Q: What chemical problem does this site pose for an antibody?

A: The target, a bacterial DUF1311 domain-containing protein, offers a mostly helical surface where tryptophans and small hydrophobic residues lie among charges of both signs. A binder has to cover the greasy parts without leaving charged groups buried and unpaired. All structures and binding outcomes here come from computational prediction, not from experiment.

Q: These are the starting sequences, numbered sequentially along each chain.

Target: MRAVIFILSLLALPLSAKNHPTAECRWLYDRMAALKLAIKQGDALGTREELARWQVEFHNKQCHQYDY

Antibody Fv (VH and VL): VH: QVQLQESGPGLVKPSETLSLTCTVSGGSISNSLYSWVRQPPGKGLEWIGYISSSGFTNYNPSLKSRLTISVDMSKSQFSLTLSSATAADTAVYYCARHGITSDEIDKLYWGQGTLVTVSS VL: DIVMTQSPLSLPVTPGEPASISCRSSQSLQMPSGNNYLAWYLQKPGQSPQLLIYLASNRDSGVPDRFSGSGSGTDFTLKISRVEAEDVGVYYCMQNLLLQLTFGQGTRLEIK

The two are predicted to dock like this:
């Protein structure tokens, strides 16, 4: 019985409340998305290095905790 | 408040190196991004490149082969050099601070600009 | 790179009349956040560019409410509800989606 309740609780969490990002984390998220798109389109002018820098900042500011 | 002031020689001879400095005052240059932008007289704005306080750079491809941007943290300065200057490099040169923190997002703060003329 | 195209390039206006400036980008400036990374600048004669509008529609501090920005994706508009003599200068749109900044050609607003 306890394992079933635990499984149902885990399945419910993805459908619940949104954790809104700060303005800074949203800027970083958008920034990284734009650079990934540019890389897909063949832009190689330091774009990969710039993406790597902003990914480090995203991690250091714990931006992964939010729902985008 | 953070202030930006461009400085350097107003006249550069063809084939010589154009050199400019942006001095940042009224605040820290740490965790910041700075661009150089130029405007030929009577013309539009052209982005030159940016530098972070950690020295990470990105350059306009049309200028990259002649361009160096550097930072001197001890002087709170960013510098621009453009080698093999031609008349096409005559412009007002601006440094600009990128607003990348929560209260400054998507804003660009400009210096006053300095005219550089490339002429014999 | 992202090409920014403004129209008109020359805009003579009678004082008190409205003005409208169009800016189009070669790719969408809208990100999953809903933000549109498009700014409008005014360069008055002999001055550096000054920020008017950021994130497509937000007025910067101290900018009169006769200035408004709108649009999304690839199509953006700056409107001046009643042009004043102090509004003379060149208006630029700028994308700040990529830090490789690109600008529109500029719209010269003049009093006729």
């Amino acid at each position: 019985m306890r394992a079933v309740i635990f499984i149902l609780s885990l399945l419910a969490l993805p459908l619940s409340a949104k954790n809104h990002p700060t303005a800074e984390c949203r800027w970083l998220y958008d920034r990284m998305a734009a650079l990934k798109l540019a890389i897909k389109q063949g832009d190689a002018l330091g774009t990969r290095e710039e993406l790597a820098r902003w990914q480090v900042e995203f991690h250091n500011k714990q931006c992964h905790q939010y729902d985008y | 408040q953070v202030q930006l002031q461009e400085s350097g020689p107003g006249l550069v001879k063809p084939s010589e190196t154009l050199s400019l400095t942006c001095t940042v005052s009224g605040g820290s240059i740490s965790n910041s991004l700075y661009s150089w932008v130029r405007q030929p007289p009577g013309k539009g704005l052209e982005w030159i490149g940016y530098i972070s306080s950690s020295g990470f750079t990105n350059y306009n491809p049309s200028l990259k082969s002649r361009l160096t941007i550097s930072v001197d943290m001890s002087k709170s300065q960013f510098s621009l050099t453009l080698s093999s200057a031609t008349a096409a490099d005559t412009a007002v040169y601006y440094c600009a601070r990128h607003g990348i923190t929560s209260d400054e997002i998507d804003k660009l703060y400009w210096g006053q600009g300095t005219l550089v003329t490339v002429s014999s | 790179d992202i090409v920014m195209t403004q129209s008109p390039l020359s805009l003579p206006v009678t004082p008190g009349e409205p003005a409208s400036i169009s800016c189009r980008s070669s790719q969408s400036l809208q990100m999953p956040s809903g933000n549109n990374y498009l700014a409008w600048y005014l360069q008055k004669p002999g001055q550096s560019p000054q920020l008017l509008i950021y994130l497509a529609s937000n007025r910067d501090s101290g900018v009169p409410d006769r200035f408004s920005g709108s649009g999304s994706g690839t199509d953006f508009t700056l409107k001046i509800s009643r042009v004043e003599a102090e509004d003379v200068g060149v208006y630029y749109c700028m994308q700040n989606l990529l830090l490789q900044l690109t600008f529109g050609q500029g719209t010269r607003l003049e009093i006729k």

Each trial is compared with the reference, the best design so far. What does VH Y50K + VH F56Y, in CDR-H2, do?

A: Predicted binding is reduced. One aromatic ring gives way to a cation and another gains a hydroxyl, but neither the start nor the variant has a reliable pose, so contacts cannot explain the loss.

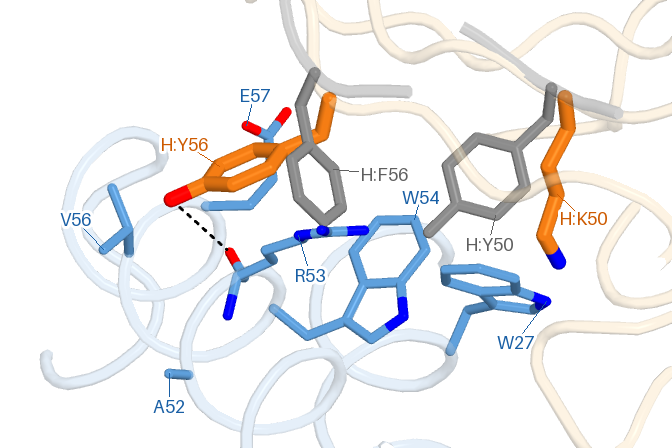
VH Y50K + VH F56Y near target Trp27, Arg53 and Trp54, with the old binder overlaid on the new pose, old side chains gray, new ones orange and target residues blue. Each close-up shows one of several predicted models, with close polar atoms joined by dashes; only those that persist from model to model count as bonds in the text.

Q: What about VH I100M + VL L98P, in the two CDR3 loops?

A: Predicted affinity is lower. Methionine is more flexible than isoleucine and proline constrains the backbone, but the binder's position remains uncertain.

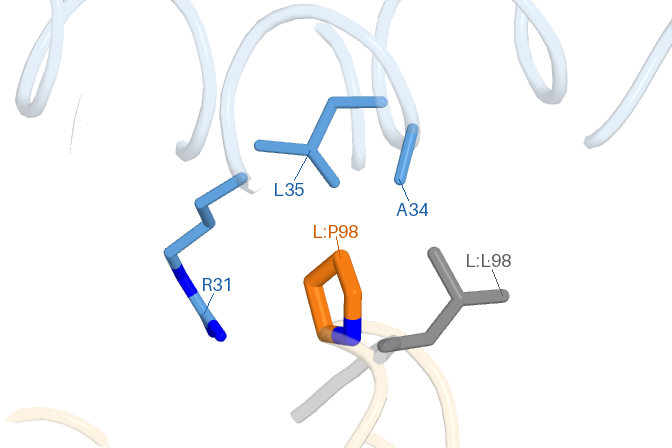
VL L98P with target Arg31, Ala34 and Leu35.

Q: And VH I100F + VL L99E?

A: This pair reduces predicted binding. It adds a ring to CDR-H3 and a charge to CDR-L3, with no dependable pose in which to judge either.

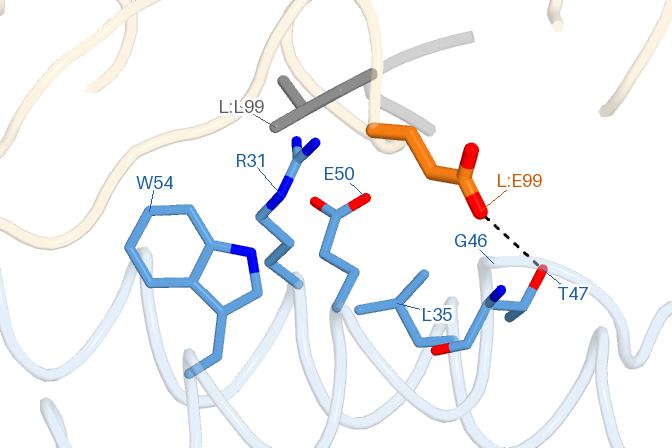
VL L99E with target Arg31, Glu50 and Trp54.

Q: How does VL Y37H + VL L99A fare?

A: Predicted affinity falls. Both replacements shrink side chains, in CDR-L1 and CDR-L3, and the docking stays unresolved.

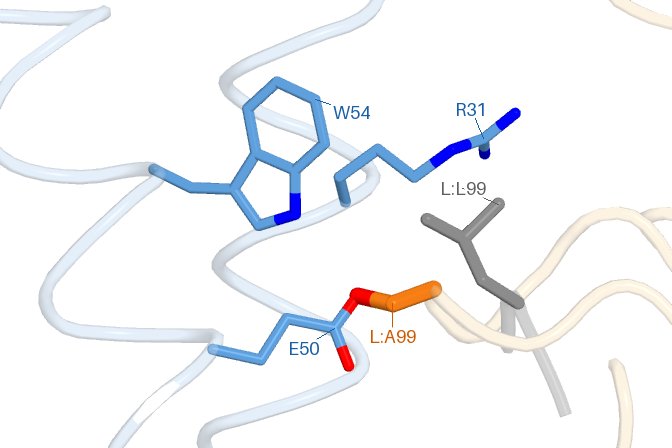
VL L99A with target Arg31, Glu50 and Trp54.

Q: What comes of VH Y50N + VL M31H + VL P32I + VL S33K?

A: Lower predicted affinity. Three consecutive CDR-L1 residues change along with a CDR-H2 tyrosine, and no trustworthy interface emerges to show why.

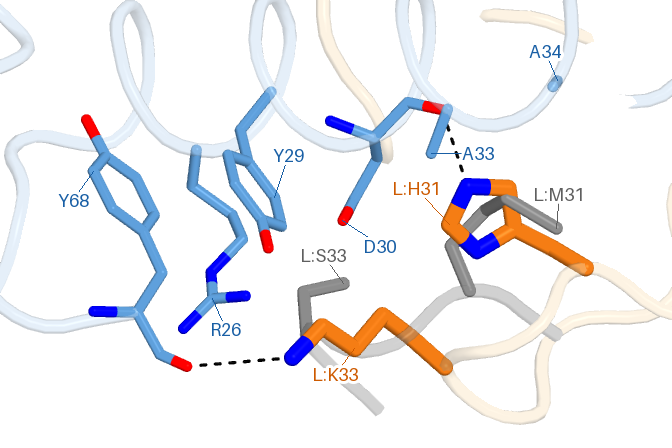
VL M31H + VL S33K with target Arg26, Asp30 and Ala33.

Q: And VL S33Q + VL Y37I + VL L97W + VL Q100H?

A: Predicted binding is reduced. Reshaping CDR-L1 and CDR-L3 together leaves the pose uncertain, so the start remains the reference.

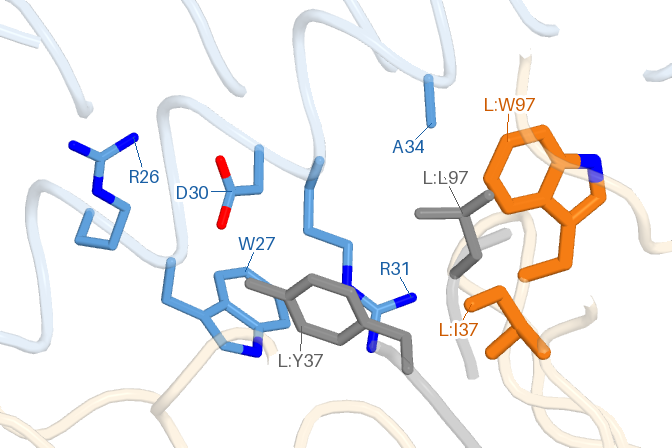
VL Y37I + VL L97W with target Trp27, Asp30 and Arg31.

Q: What does VH E104D + VH D106E, in CDR-H3, do?

A: Predicted affinity is much higher, and this becomes the reference. A confident pose appears, with VH Glu106 forming a salt bridge to target Arg31, while VH Asp104 makes no lasting contact. Net charge is the same, so glutamate's extra methylene plausibly supplies the reach to the arginine, although the two replacements are not tested apart.

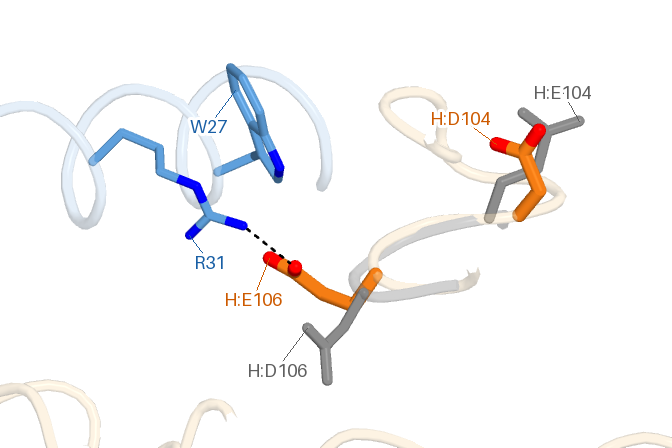
VH E104D + VH D106E with target Trp27 and Arg31, the old binder overlaid on the new pose.

Q: Next is VH Y50I + VH T101K + VL M31F + VL L98I. What happens?

A: Predicted binding is greatly reduced, and the pose becomes unreliable. In the reference, VH Tyr50 hydrogen-bonds to target Glu50 and rests against Trp54; isoleucine cannot make that bond. VL Met31 lies on target Asp30, Ala33 and Ala34, VL Leu98 on Ala34, and VH Thr101 grazes Glu24. Altered shapes on the small alanines may also cost.

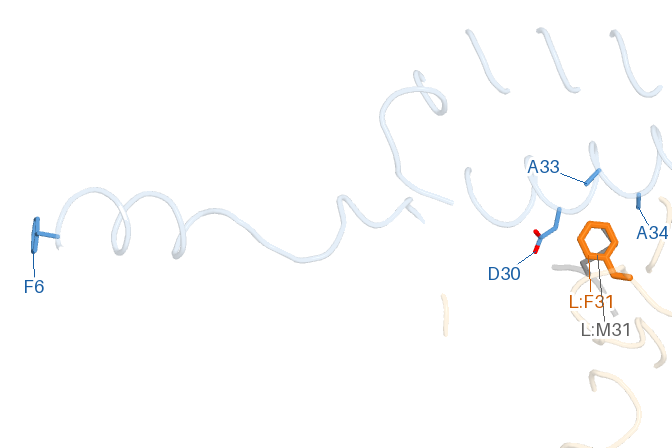
VL M31F with target Asp30, Ala33 and Ala34.

Q: What about VL S33R + VL Y37R?

A: Predicted affinity drops sharply, with no clear pose. VL Ser33 and Tyr37 both hydrogen-bond to target Asp30 in the reference, and lie against target Arg26 and Arg31 respectively. Arginine might seem to suit the aspartate, but the neighboring positive charges probably repel it.

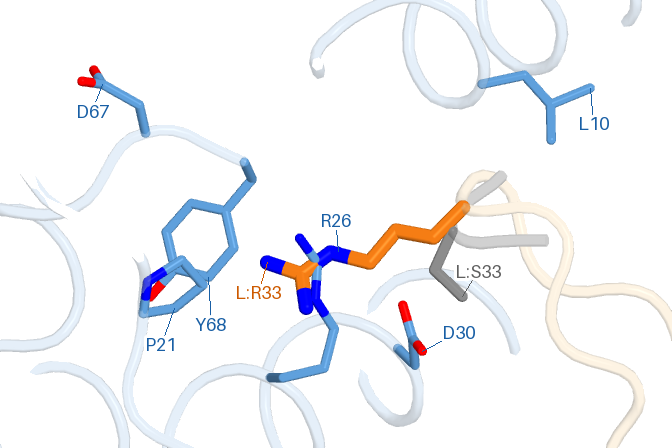
VL S33R near target Arg26 and Asp30, with the variant overlaid on the reference pose.

Q: And VH N58D + VL S33F + VL L98H + VL L99F?

A: Predicted affinity is far lower, and the docking turns uncertain. VH Asn58 hydrogen-bonds to target Glu50, where aspartate would bring like charges together. VL Ser33 loses its hydroxyl, and rings replace VL Leu98 on target Ala34 and VL Leu99 among target Trp27, Arg31 and Trp54. Any of these could contribute.

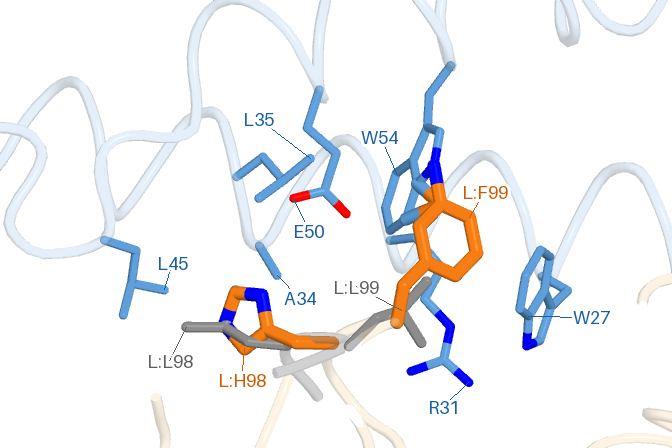
VL L98H + VL L99F with target Trp27, Ala34 and Trp54.

Q: How does VH S102A + VL Y37V + VL N96L + VL L99I fare?

A: It brings a large reduction in predicted binding and no reliable pose. Valine cannot reproduce VL Tyr37's bond to target Asp30, and isoleucine branches differently from VL Leu99 between the tryptophans. VL Asn96 bonds to target Arg31 through backbone, so its side chain may matter indirectly. VH Ser102 only brushes target Ala23 and Glu24.

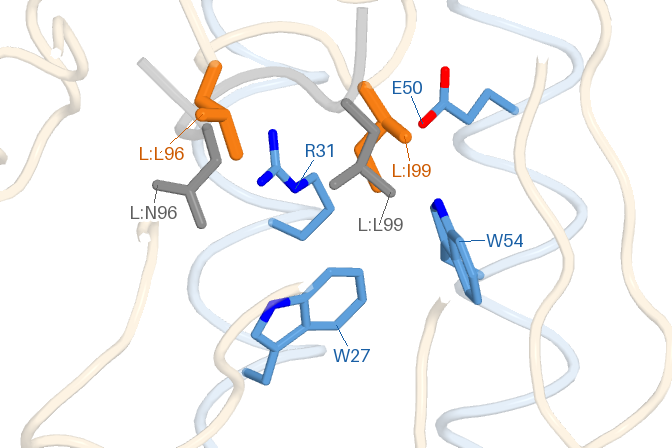
VL N96L + VL L99I with target Trp27, Arg31 and Trp54.

Q: What follows from VH S53G + VH H98L + VH T101S + VL M31Q?

A: Predicted binding is improved, and all four carry forward. VL Gln31 keeps only the methionine's contact with target Asp30, while VL Pro32 now covers target Tyr29 and Ala33. VH Glu106 gains packing on target Trp27, which the new VH Leu98 touches lightly. VH position 101 still grazes target Glu24, position 53 stays out of contact, and VL Asp1 leaves target Leu45. The gain may come from neighbors settling into place.

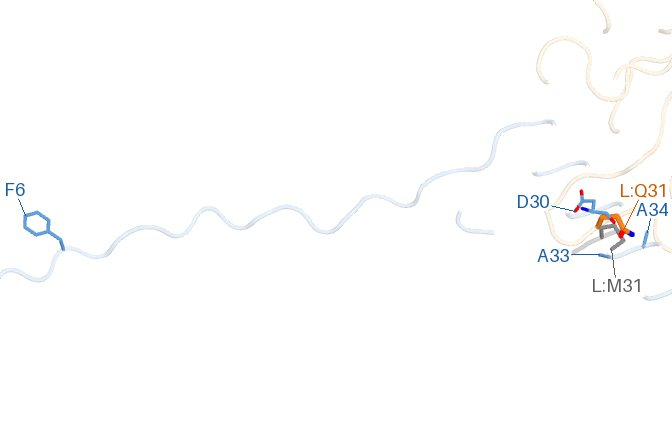
VL M31Q with target Asp30, Ala33 and Ala34.

Q: And VH S101R + VL P32L + VL N35K + VL Y37R?

A: Predicted affinity is much lower, with the pose in doubt. VL Tyr37's ring on target Trp27, Asp30 and Arg31 goes, as does VL Pro32 on Tyr29 and Ala33. Lysine replaces VL Asn35 close to target Arg26, suggesting repulsion. VH Ser101 has only a faint contact to lose.

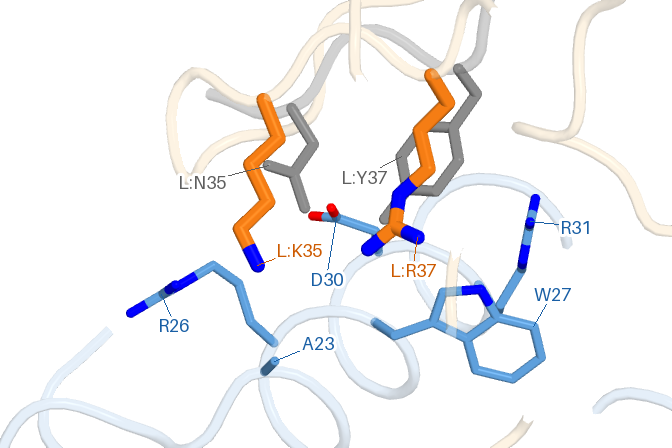
VL N35K + VL Y37R near target Arg26, Asp30 and Arg31, with the variant overlaid on the reference pose.

Q: What about VH L98S + VH I100T + VH S101R + VL N96L?

A: Predicted binding is strongly reduced, and no dependable pose remains. VH Ile100 and, marginally, VH Leu98 cover target Trp27, so smaller polar residues likely strip cover from its ring. The other two replacements each appear in an earlier losing variant, but never alone.

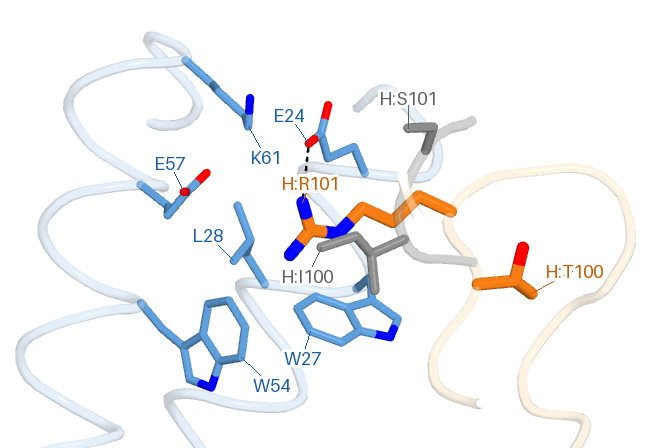
VH I100T + VH S101R with target Glu24, Trp27 and Trp54.

Q: What does VH S32N + VH S52D do?

A: Predicted affinity is lower. Neither serine has a steady target contact, nor does the new VH Asn32, while VH Asp52 gains a salt bridge to target Arg53. The contacts do not explain the loss; the cost of desolvating the charges may outweigh their attraction.

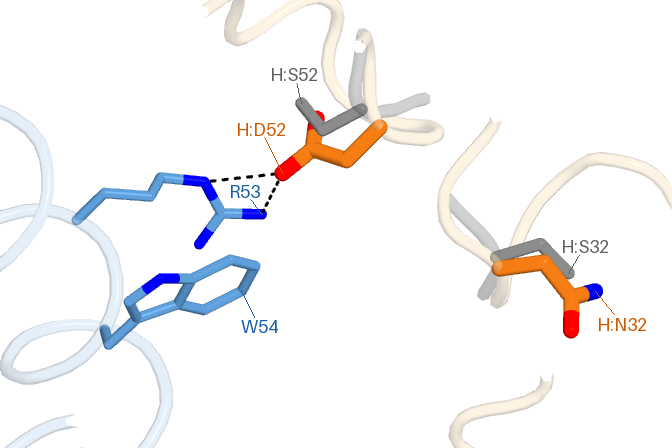
VH S32N + VH S52D with target Arg53 and Trp54.

Q: And VH N58S + VH I105L + VL L97V + VL Q100H?

A: Predicted affinity is higher, making this the reference. Each position keeps its role: VH Ser58 hydrogen-bonds to target Glu50, VH Leu105 lies on target Ala23 and Trp27, VL Val97 bonds through backbone to target Arg31, and VL His100 meets target Leu45. Elsewhere, VL Ser33 and Asn35 gain hydrogen bonds to target Arg26 and VH Ser102 settles on target Glu24, though VH Leu33 leaves target Trp27. A subtly better overall fit seems likely.

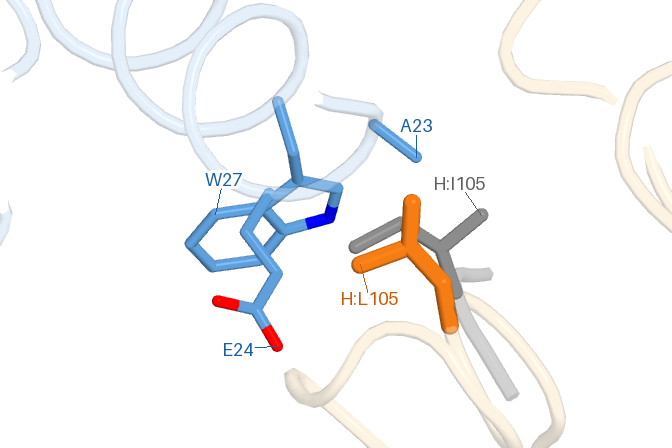
VH I105L with target Ala23, Glu24 and Trp27.

Q: How does VH L33D + VL S33E + VL N35I + VL L99I fare?

A: Predicted binding is greatly reduced, and the pose is no longer credible. Charge replaces VH Leu33 against target Trp54, and glutamate replaces VL Ser33 beside the like-charged target Asp30. Isoleucine removes VL Asn35's bond to target Arg26, and VL Leu99 again changes shape. All are plausible costs.

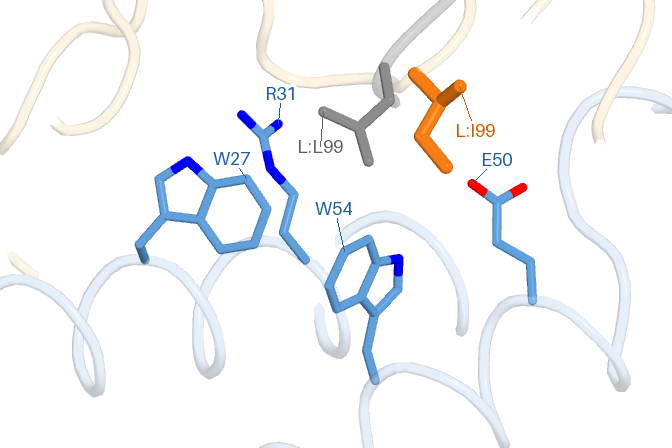
VL L99I near target Trp27, Arg31 and Trp54, with the variant overlaid on the reference pose.

Q: And VH F56Q + VH E106I + VL N96Q + VL H100Y?

A: Predicted affinity falls steeply, leaving no settled pose. Isoleucine can make neither VH Glu106's salt bridge to target Arg31 nor its hydrogen bond to Trp27, a likely major loss. VH Phe56's ring also leaves target Glu49, Glu50 and Arg53, and the VL residues at target Arg31 and Leu45 grow larger.

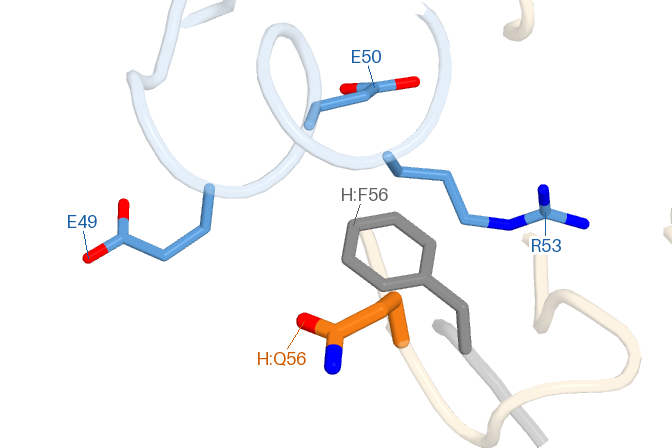
VH F56Q near target Glu49, Glu50 and Arg53, with the variant overlaid on the reference pose.

Q: Which design is best overall?

A: The one carrying VH S53G + N58S + H98L + T101S + E104D + I105L + D106E and VL M31Q + L97V + Q100H. Its predicted affinity is far higher than the start's, and its modelled interface is confident.

Its sequence: VH: QVQLQESGPGLVKPSETLSLTCTVSGGSISNSLYSWVRQPPGKGLEWIGYISGSGFTSYNPSLKSRLTISVDMSKSQFSLTLSSATAADTAVYYCARLGISSDDLEKLYWGQGTLVTVSS VL: DIVMTQSPLSLPVTPGEPASISCRSSQSLQQPSGNNYLAWYLQKPGQSPQLLIYLASNRDSGVPDRFSGSGSGTDFTLKISRVEAEDVGVYYCMQNVLLHLTFGQGTRLEIK

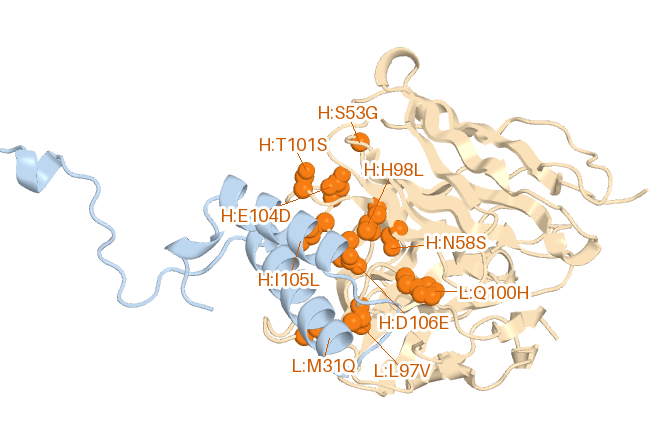
The final complex, target pale blue and binder pale orange, with side chains that differ from the start as orange spheres.

Q: What does this target want from a binder?

A: The predictions favor glutamate at VH 106, reaching target Arg31 and Trp27, with the backbone of VL 96 and 97 also holding that arginine. They favor aliphatic cover for the two tryptophans from VH Leu33, Ile100 and Leu105 and VL Leu99, with VL Leu98 on target Ala34, Leu35, Ala38 and Leu45.

Neutral hydrogen-bonding groups suit the other charges: VL Ser33, Asn35 and Tyr37 around target Arg26 and Asp30, and VH Tyr50 and Ser58 at target Glu50, beside the ring of VH Phe56.

Since replacements always come in groups, single-position lessons are inferences. The predictions argue against adding charge to CDR-L1, making the tryptophan cover polar, reshaping VL Leu99, removing VL Tyr37 or VH Glu106, and assuming that any new salt bridge helps.